Designing a small binder for a DUF6314 domain

The chemical problem at this site is to cover greasy and charged surface at once. The target, a DUF6314 domain-containing protein from Actinomycetes, presents strands and loops where aromatic and aliphatic side chains lie among arginines, aspartates and a lysine.

Target sequence: MSTGGAGNAESTGSAGSAQRTGGADVPAFRPTDVLGAWTLARTVVDRTAGDTRVVAGTTTLTSVHDGRVLWEESGTMTWSGGSVPVSRTLVVTDEGADGWMVRFADGREFHPWRPGTEVVHDCAPDVYRGFVDGSPAAWSVVWEATGPAKDYRMESRLTRP

Starting binder, 76 residues: MRAEVEGNELIVYDGDEVYRVRLDSPEDFAKAILEIVSRSFPDGEIYSARFRFNGREYEVTRFANGELRLREISAQ

Predicted complex (target, then binder):
């Protein structure tokens, strides 16, 4: 039995939203379009802890060499019980035809850089769903984390100082 | 369950129970701080936090495998 007719039944919805050329879609903006310092305002709503935490600080993206952008964050996390300075570093690498990849400081892959498209980072038993949005004028990053002991939404807003 | 730090004590809220745990070393303080901060980072992310304990400043870094590195960063 040829099921080619069923396999040829094109989705009447648009299936052409994926515009791939050479392995990755062209992003709405590149890491190199958002270089420099940004005022960071982050809110974390943590449903497991029943708490809200905020981070205020600076995010800086710096082009270093060979298709690499350092993405550094430094700020103060404040919650109902106190505050503490925190920091992290991500590295965004140009993978050529595969586009840009956001990596942890030790080089492990975190997620592809795809503004406007949901990305997923699986770290069993937890799942992180991320969304980078905006433009080189102002941009944001949302993460939804779910797992056996984790249920939070984190929204970071990045504006020029 | 959630936790807070007040002075040199960790305050743990577990259901309707409240426990206070004395933090007697910078290593104990670092672990307590990271329990609070870790809820804001993906598993496996490398990140740092700073705190003061008995007049000295420390930085604790959490690595992907869960190991902690603690160092004193203020030489006063």
């Amino acid at each position: 039995m040829s099921t080619g007719g069923a396999g040829n039944a094109e989705s009447t919805g648009s299936a052409g939203s994926a515009q791939r050329t050479g392995g990755a879609d062209v992003p709405a903006f590149r890491p190199t379009d958002v270089l420099g310092a940004w005022t960071l305002a982050r809110t974390v709503v943590d449903r497991t802890a029943g708490d809200t935490r905020v981070v205020a600080g600076t995010t800086t993206l710096t082009s270093v060499h060979d298709g690499r952008v350092l993405w550094e964050e430094s700020g103060t996390m404040t919650w109902s019980g106190g505050s503490v300075p925190v920091s992290r570093t991500l590295v965004v690498t140009d993978e050529g035809a595969d586009g840009w990849m956001v990596r942890f400081a030790d080089g492990r892959e975190f997620h592809p850089w795809r503004p406007g498209t949901e990305v997923v980072h699986d770290c069993a038993p937890d799942v992180y769903r991320g969304f980078v949005d905006g433009s080189p004028a102002a941009w944001s990053v949302v993460w939804e984390a779910t797992g056996p002991a984790k249920d939070y939404r984190m929204e970071s807003r990045l504006t020029r100082p | 369950m959630r936790a807070e730090v007040e002075g040199n004590e960790l305050i743990v809220y577990d259901g309707d129970e409240v426990y206070r745990v004395r933090l007697d070393s910078p290593e104990d303080f670092a672990k307590a701080i990271l329990e609070i901060v870790s809820r804001s980072f993906p598993d496996g992310e490398i990140y740092s936090a700073r705190f003061r304990f008995n007049g000295r400043e420390y930085e604790v870094t959490r690595f992907a495998n869960g190991e902690l590195r603690l160092r004193e960063i203020s030489a006063q």

Structures and outcomes here are all computed by a prediction model, and none is measured.

At the start, the binder's first helix lays I33, I36 and V37 against target M77, W79, V84 and V86. The loop from binder F41 to I46 runs across a mixed patch, and binder S48 and R50 pair their backbone with the target strand at S87 and P85. Each round is compared with the parent sequence, meaning the best design so far.

The first round combines R39M and I46L. Binder R39, on the helix, forms a salt bridge with target D46 and a backbone hydrogen bond with target R53, while the loop residue I46 rests on target A105 and D106. Against the target, the pair makes for a far worse predicted binder. The model finds no reliable placement, so there are no new contacts to read. Either the lost charge or the altered branching could be responsible.

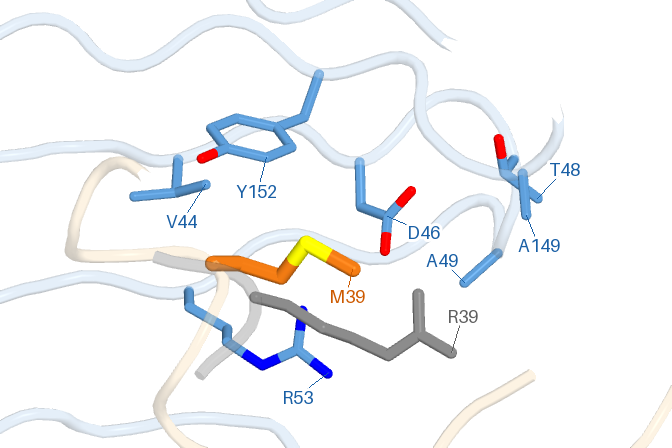
R39M near target D46, R53 and Y152, with the old side chain gray, the new one orange and target residues blue. Throughout, dashed lines are the polar contacts of just the one model drawn; some don't hold up in repeat predictions, and the text doesn't count them.

Next comes G44R, at a loop glycine whose backbone hydrogen-bonds to target R108. The model expects binding to fall. The arginine keeps that bond and reaches target C123, but it probably pays for bringing a positive charge beside R108.

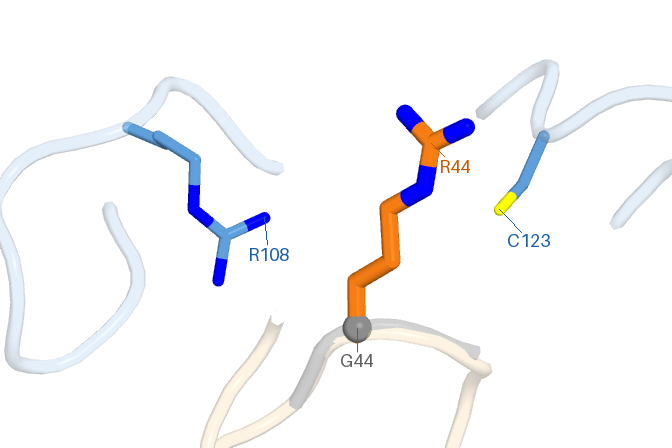
G44R with target R108 and C123.

R39K and D43Y arrive together. Binder R39 pairs with target D46. Binder D43 forms a salt bridge with target K150, hydrogen-bonds to Y128 and touches C123, though it lies near the like-charged D126. The thing to know about this pair is that it weakens the predicted interaction. Lysine keeps the D46 bridge but sits close to target R53. Tyrosine lies against C123 and Y128 and makes backbone bonds to H121 and Y128, while the K150 bridge and the side-chain bond to Y128 disappear. Those losses are a plausible cost, though the lysine may contribute.

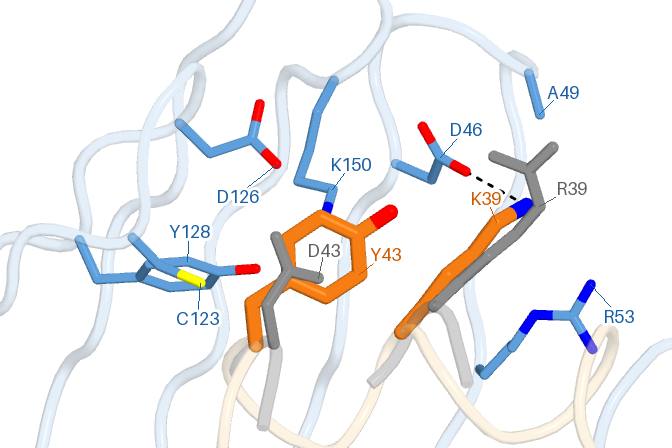
R39K and D43Y with target D46, R53, Y128 and K150.

I46Y puts a large ring where isoleucine meets target A105 and D106. This makes for a far worse binder in the prediction, with no dependable arrangement of the complex. The position may need the particular shape of isoleucine, although no contacts are available to confirm that.

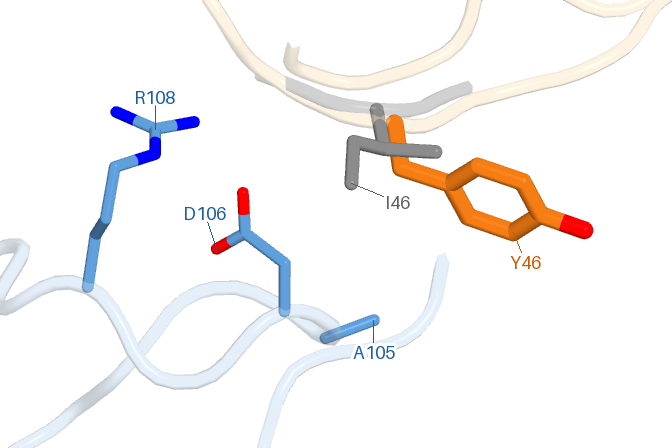
I46Y beside target A105, D106 and R108.

D43G and I46S trim the aspartate that engages target Y128 and K150 and the isoleucine that covers A105 and D106. The model expects binding to drop. Glycine makes backbone bonds to target H121 and Y128 but cannot form a salt bridge, and serine only grazes R88 and T89. Both changes give up side-chain contacts, so either could explain the decline.

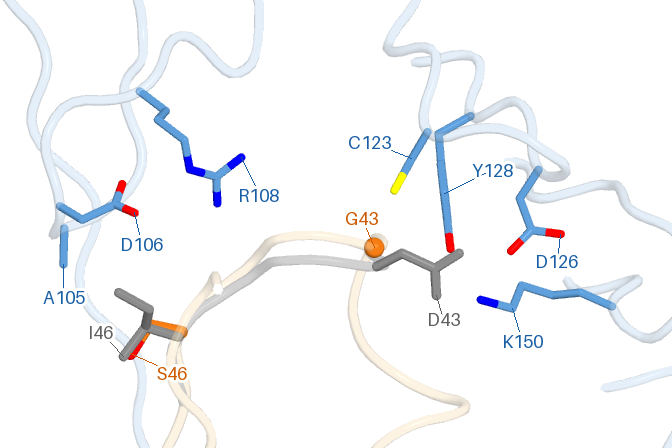
D43G and I46S with target A105, D106, Y128 and K150.

The following round pairs R2M with P42Y. Binder R2, on the first strand, skims target A49 and S80, and P42 sits on the rings of F110 and Y128. Together the changes leave the predicted interaction about where it was. Methionine meets target D51, and tyrosine adds F104 to the proline's partners. Meanwhile binder R39 and S40 lose their hydrogen bonds to target R53, so gains and losses may cancel.

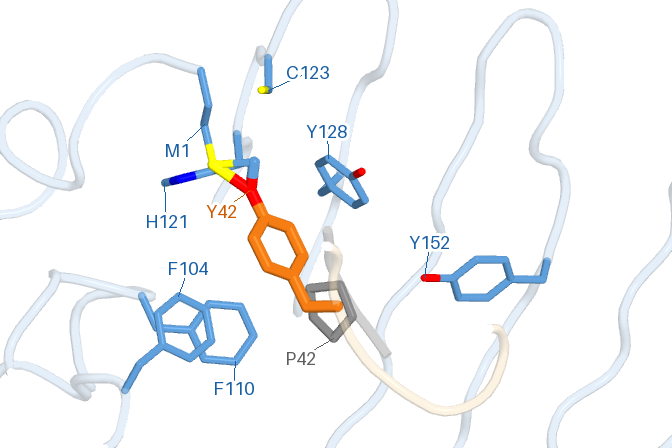
P42Y among target F104, F110, H121 and Y128.

F41Y adds a hydroxyl to the loop ring that lies against target R88. It makes for a better predicted binder. The ring stays on R88 and the hydroxyl hydrogen-bonds to target E73, while binder P42 gains contact with M154 and R2 with A49. Tyrosine likely suits a spot that offers both an arginine to lie against and polar neighbors. F41Y enters the parent sequence.

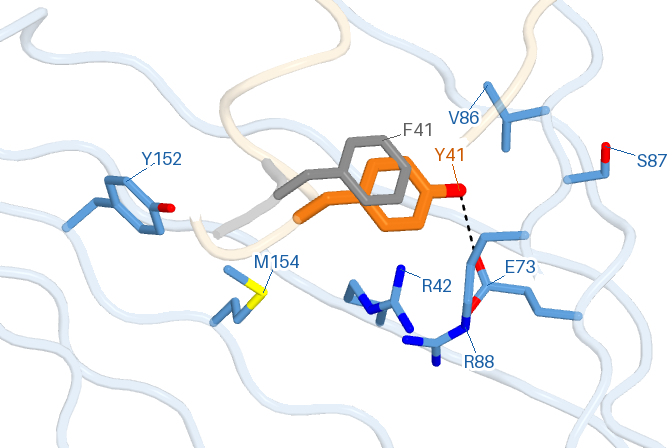
F41Y with target E73, R88 and Y152.

Next door is P42I. In the new parent, the proline touches target F110, Y128, W143 and M154. The model expects binding to rise. Isoleucine keeps the aromatic partners and trades M154 for H121. A branched aliphatic group may fill this ring-lined hollow better than proline, and it also frees the backbone from proline's constraint. P42I is carried forward alongside F41Y.

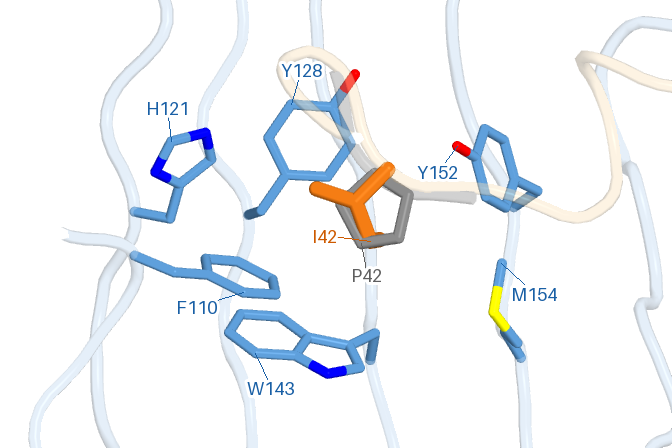
P42I among target F110, H121, Y128 and W143.

E4P and Y41D are tried together. Binder E4, on the first strand, now contacts target W79 and G81. Y41 lies on R88, bonds to E73 and makes a backbone bond to Y152. The pair greatly weakens the predicted interaction. Proline holds no consistent target contact. Aspartate gives up R88 and E73 for a salt bridge with K150, and binder R39 loses its bridge to D46. Removing the ring may shift the loop, but a proline within a strand is also a suspect.

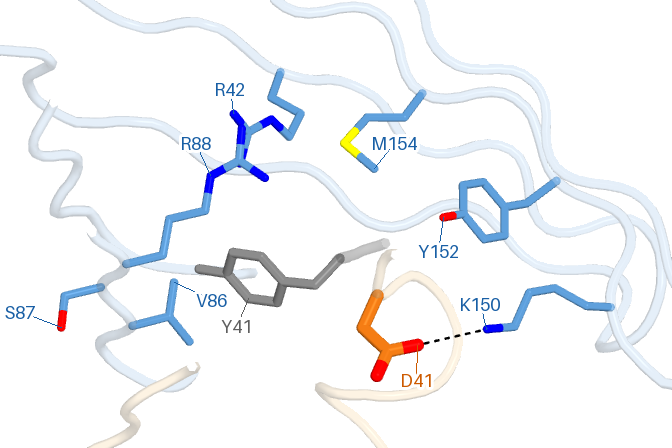
Y41D with target R88, K150 and Y152.

A64N changes a binder loop residue that only brushes target D106 and R108. The result is an essentially unchanged predicted binder. Asparagine settles against R108, but this contact at the rim seems to add little, and the parent keeps alanine.

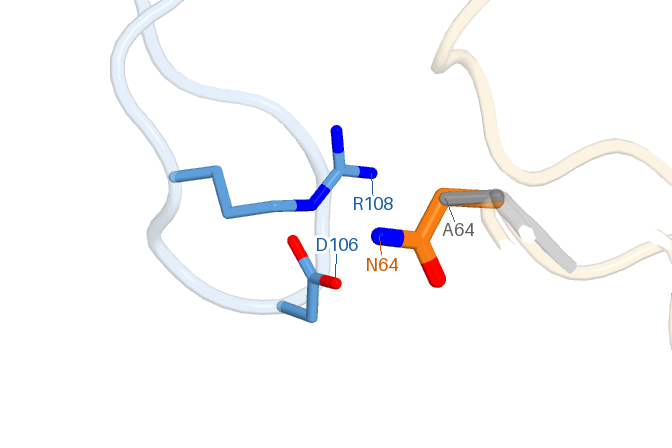
A64N beside target D106 and R108.

R2K swaps positive residues at a position in faint contact with target D51 and S80. The model expects binding to hold. Lysine rests against D51, as methionine did earlier, which suggests that this contact matters little. R2 stays.

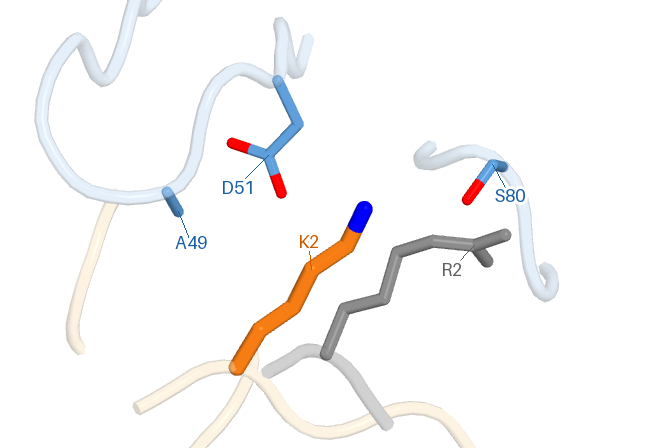
R2K with target A49, D51 and S80.

Y41L replaces the ring that meets target R88 and E73 with an aliphatic side chain. The thing to know is that it sharply weakens the modelled interaction. Leucine retains only the backbone bond to target Y152. Because this change comes alone, it shows that hydrophobic character is not enough here. Phenylalanine and tyrosine both lie on R88, whereas leucine and aspartate do not, which points to a need for a flat aromatic face.

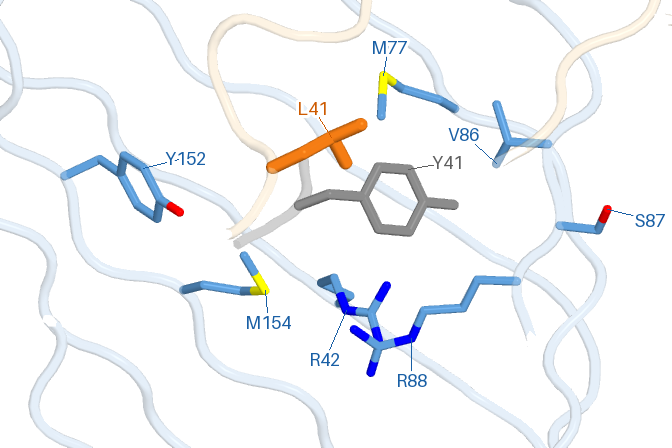
Y41L with target M77, R88 and Y152.

I36V shortens a helix residue that leans on target W79. It makes for a predicted binder much like the parent. Valine still reaches the tryptophan, so the extra carbon appears dispensable. The change is not kept.

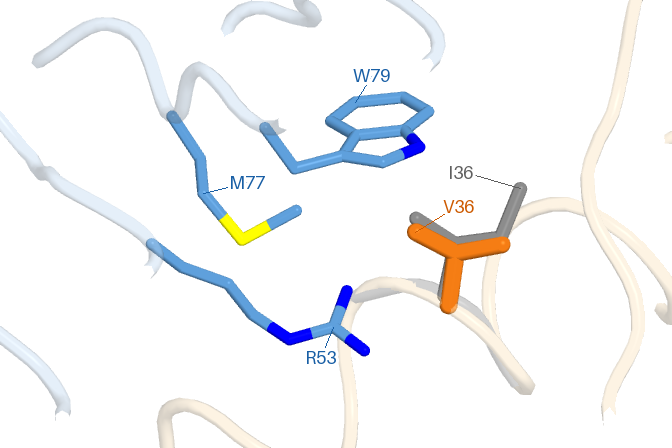
I36V with target R53, M77 and W79.

E4D comes with E45V. Binder E4 touches target W79 and G81, and the loop residue E45 forms a salt bridge with R88 while resting on F104. The model expects binding to stay level. Aspartate hydrogen-bonds to W79, S80 and the G81 backbone, and valine lies against R88 and F104 without the charge pair. Either that bridge is worth little or the new contacts make up for it. Neither change is adopted.

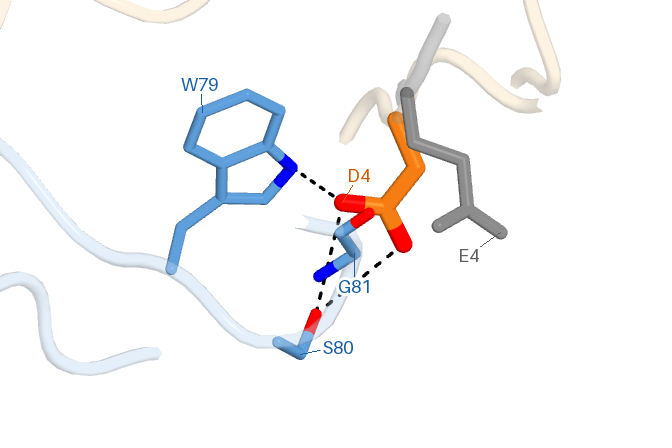
E4D with target W79, S80 and G81.

S40D puts a charge on the helix where serine lightly contacts target R42, V44, R53, V55, M77 and M154. It weakens the predicted interaction by a large margin. Aspartate does form a salt bridge with R53, but it also presses against the nonpolar V44 and M77. Around it, binder R39 loses its bridge to D46, Y41 its bond to E73, and D43 a backbone bond to H121. The likely lesson is that one new salt bridge cannot pay for crowding a charge into a tight, partly greasy space.

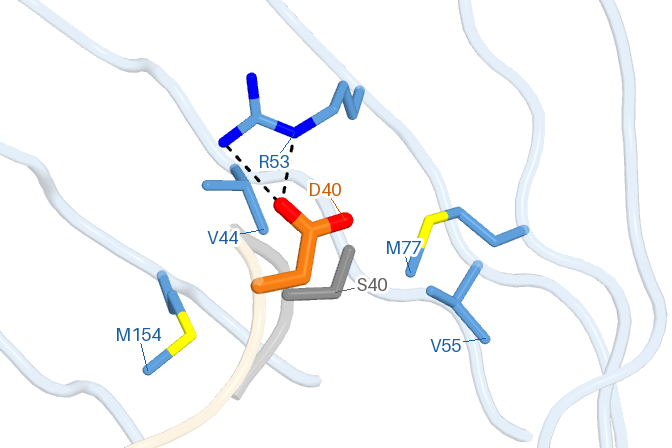
S40D among target V44, R53, V55, M77 and M154.

A3L and I33V alter a strand residue that just reaches target W79 and a helix residue now only skimming V84. They make for no real difference in the predicted binder. Both new side chains remain in the same slight contact, which probably explains the indifference, and the parent stands.

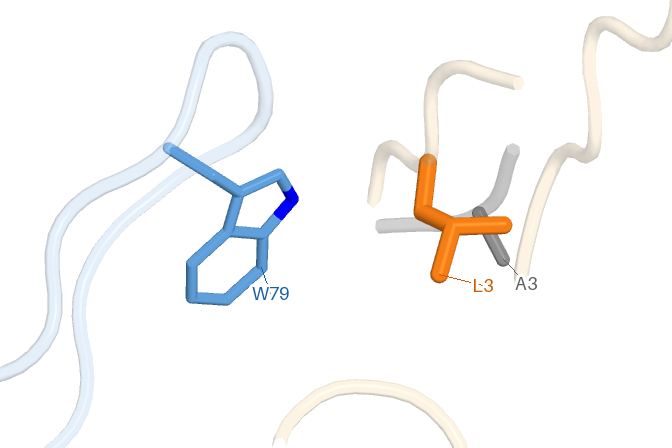
A3L beside target W79.

G44E is paired with A49L. Binder G44 offers its backbone bond to target R108, and A49, on the pairing strand, grazes P85 and V86. For this pair, the model expects binding to rise. Glutamate keeps the backbone bond, lies along F104, R108, H121 and C123, and hydrogen-bonds to H121. Leucine makes only light contact with V84, P85 and V86. The contacts suggest glutamate as the main contributor, and an acid beside R108 fits the poorer result with arginine, but neither change is tested alone. Binder Y41 loses its E73 bond, so that bond seems not to be essential. Both changes join the parent sequence.

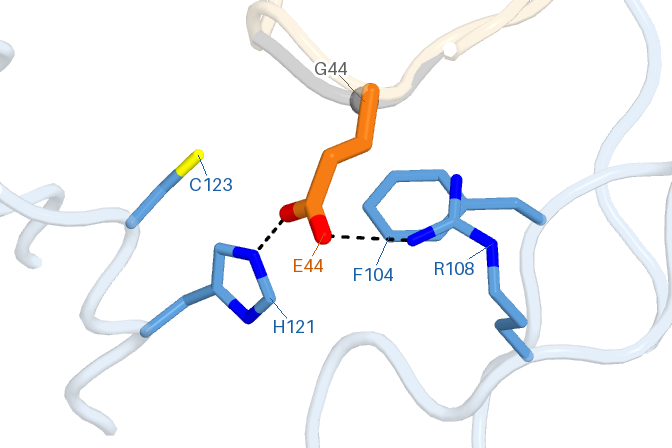
G44E with target F104, R108, H121 and C123.

E4K and I36N reverse the charge of a residue touching target G81 and put an amide where isoleucine meets W79. The pair weakens the predicted interaction. Lysine still touches G81, and asparagine still meets W79 while adding a backbone bond to R53, so the contacts offer no clear explanation. A polar group may be a poorer partner for tryptophan than isoleucine or valine, but the charge reversal could equally be the cause.

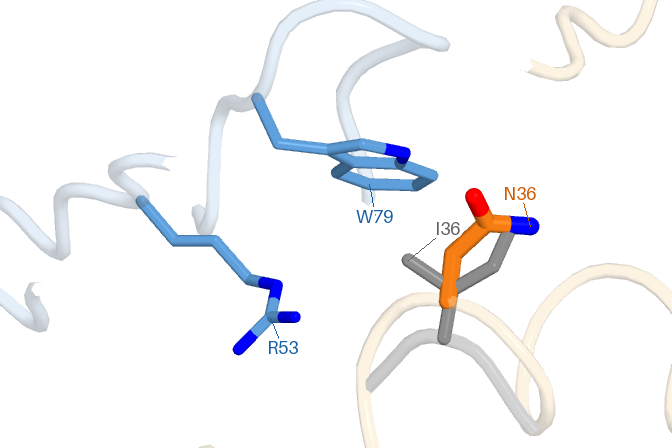
I36N with target R53 and W79.

The best design overall carries F41Y, P42I, G44E and A49L. It is predicted to bind far better than the starting sequence, and the model is confident in its interface.

Final sequence: MRAEVEGNELIVYDGDEVYRVRLDSPEDFAKAILEIVSRSYIDEEIYSLRFRFNGREYEVTRFANGELRLREISAQ

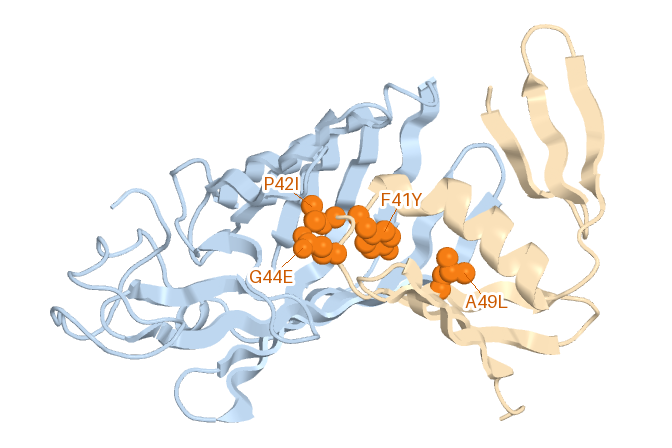
The final complex, with the target pale blue, the binder pale orange and the side chains that differ from the start shown as orange spheres.

The predictions favor a binder built around the end of the first helix and the loop that follows. Position 41 needs an aromatic ring against target R88, with tyrosine preferred, and position 42 does best with isoleucine among target F104, F110, Y128 and W143. Glutamate at 44 is favored beside target R108 and H121, on evidence shared with A49L. Isoleucine is best kept at 46, on target A105 and D106, since every design that replaces it fares worse. Binder R39 and D43, facing target D46 and K150, also look worth keeping, though they are only ever changed in pairs with something else.

Around this center, the favored design keeps a small neutral residue at 40, aliphatic helix residues on target M77 and W79, and the backbone pairing through binder S48 and R50. Binder positions 2, 3, 33 and 64 tolerate the changes tried without predicted gain. The predictions argue against an acid at 40, loss of the ring at 41, arginine at 44 and tyrosine at 46, and they caution that a new salt bridge is no improvement if its neighbors lose their hold.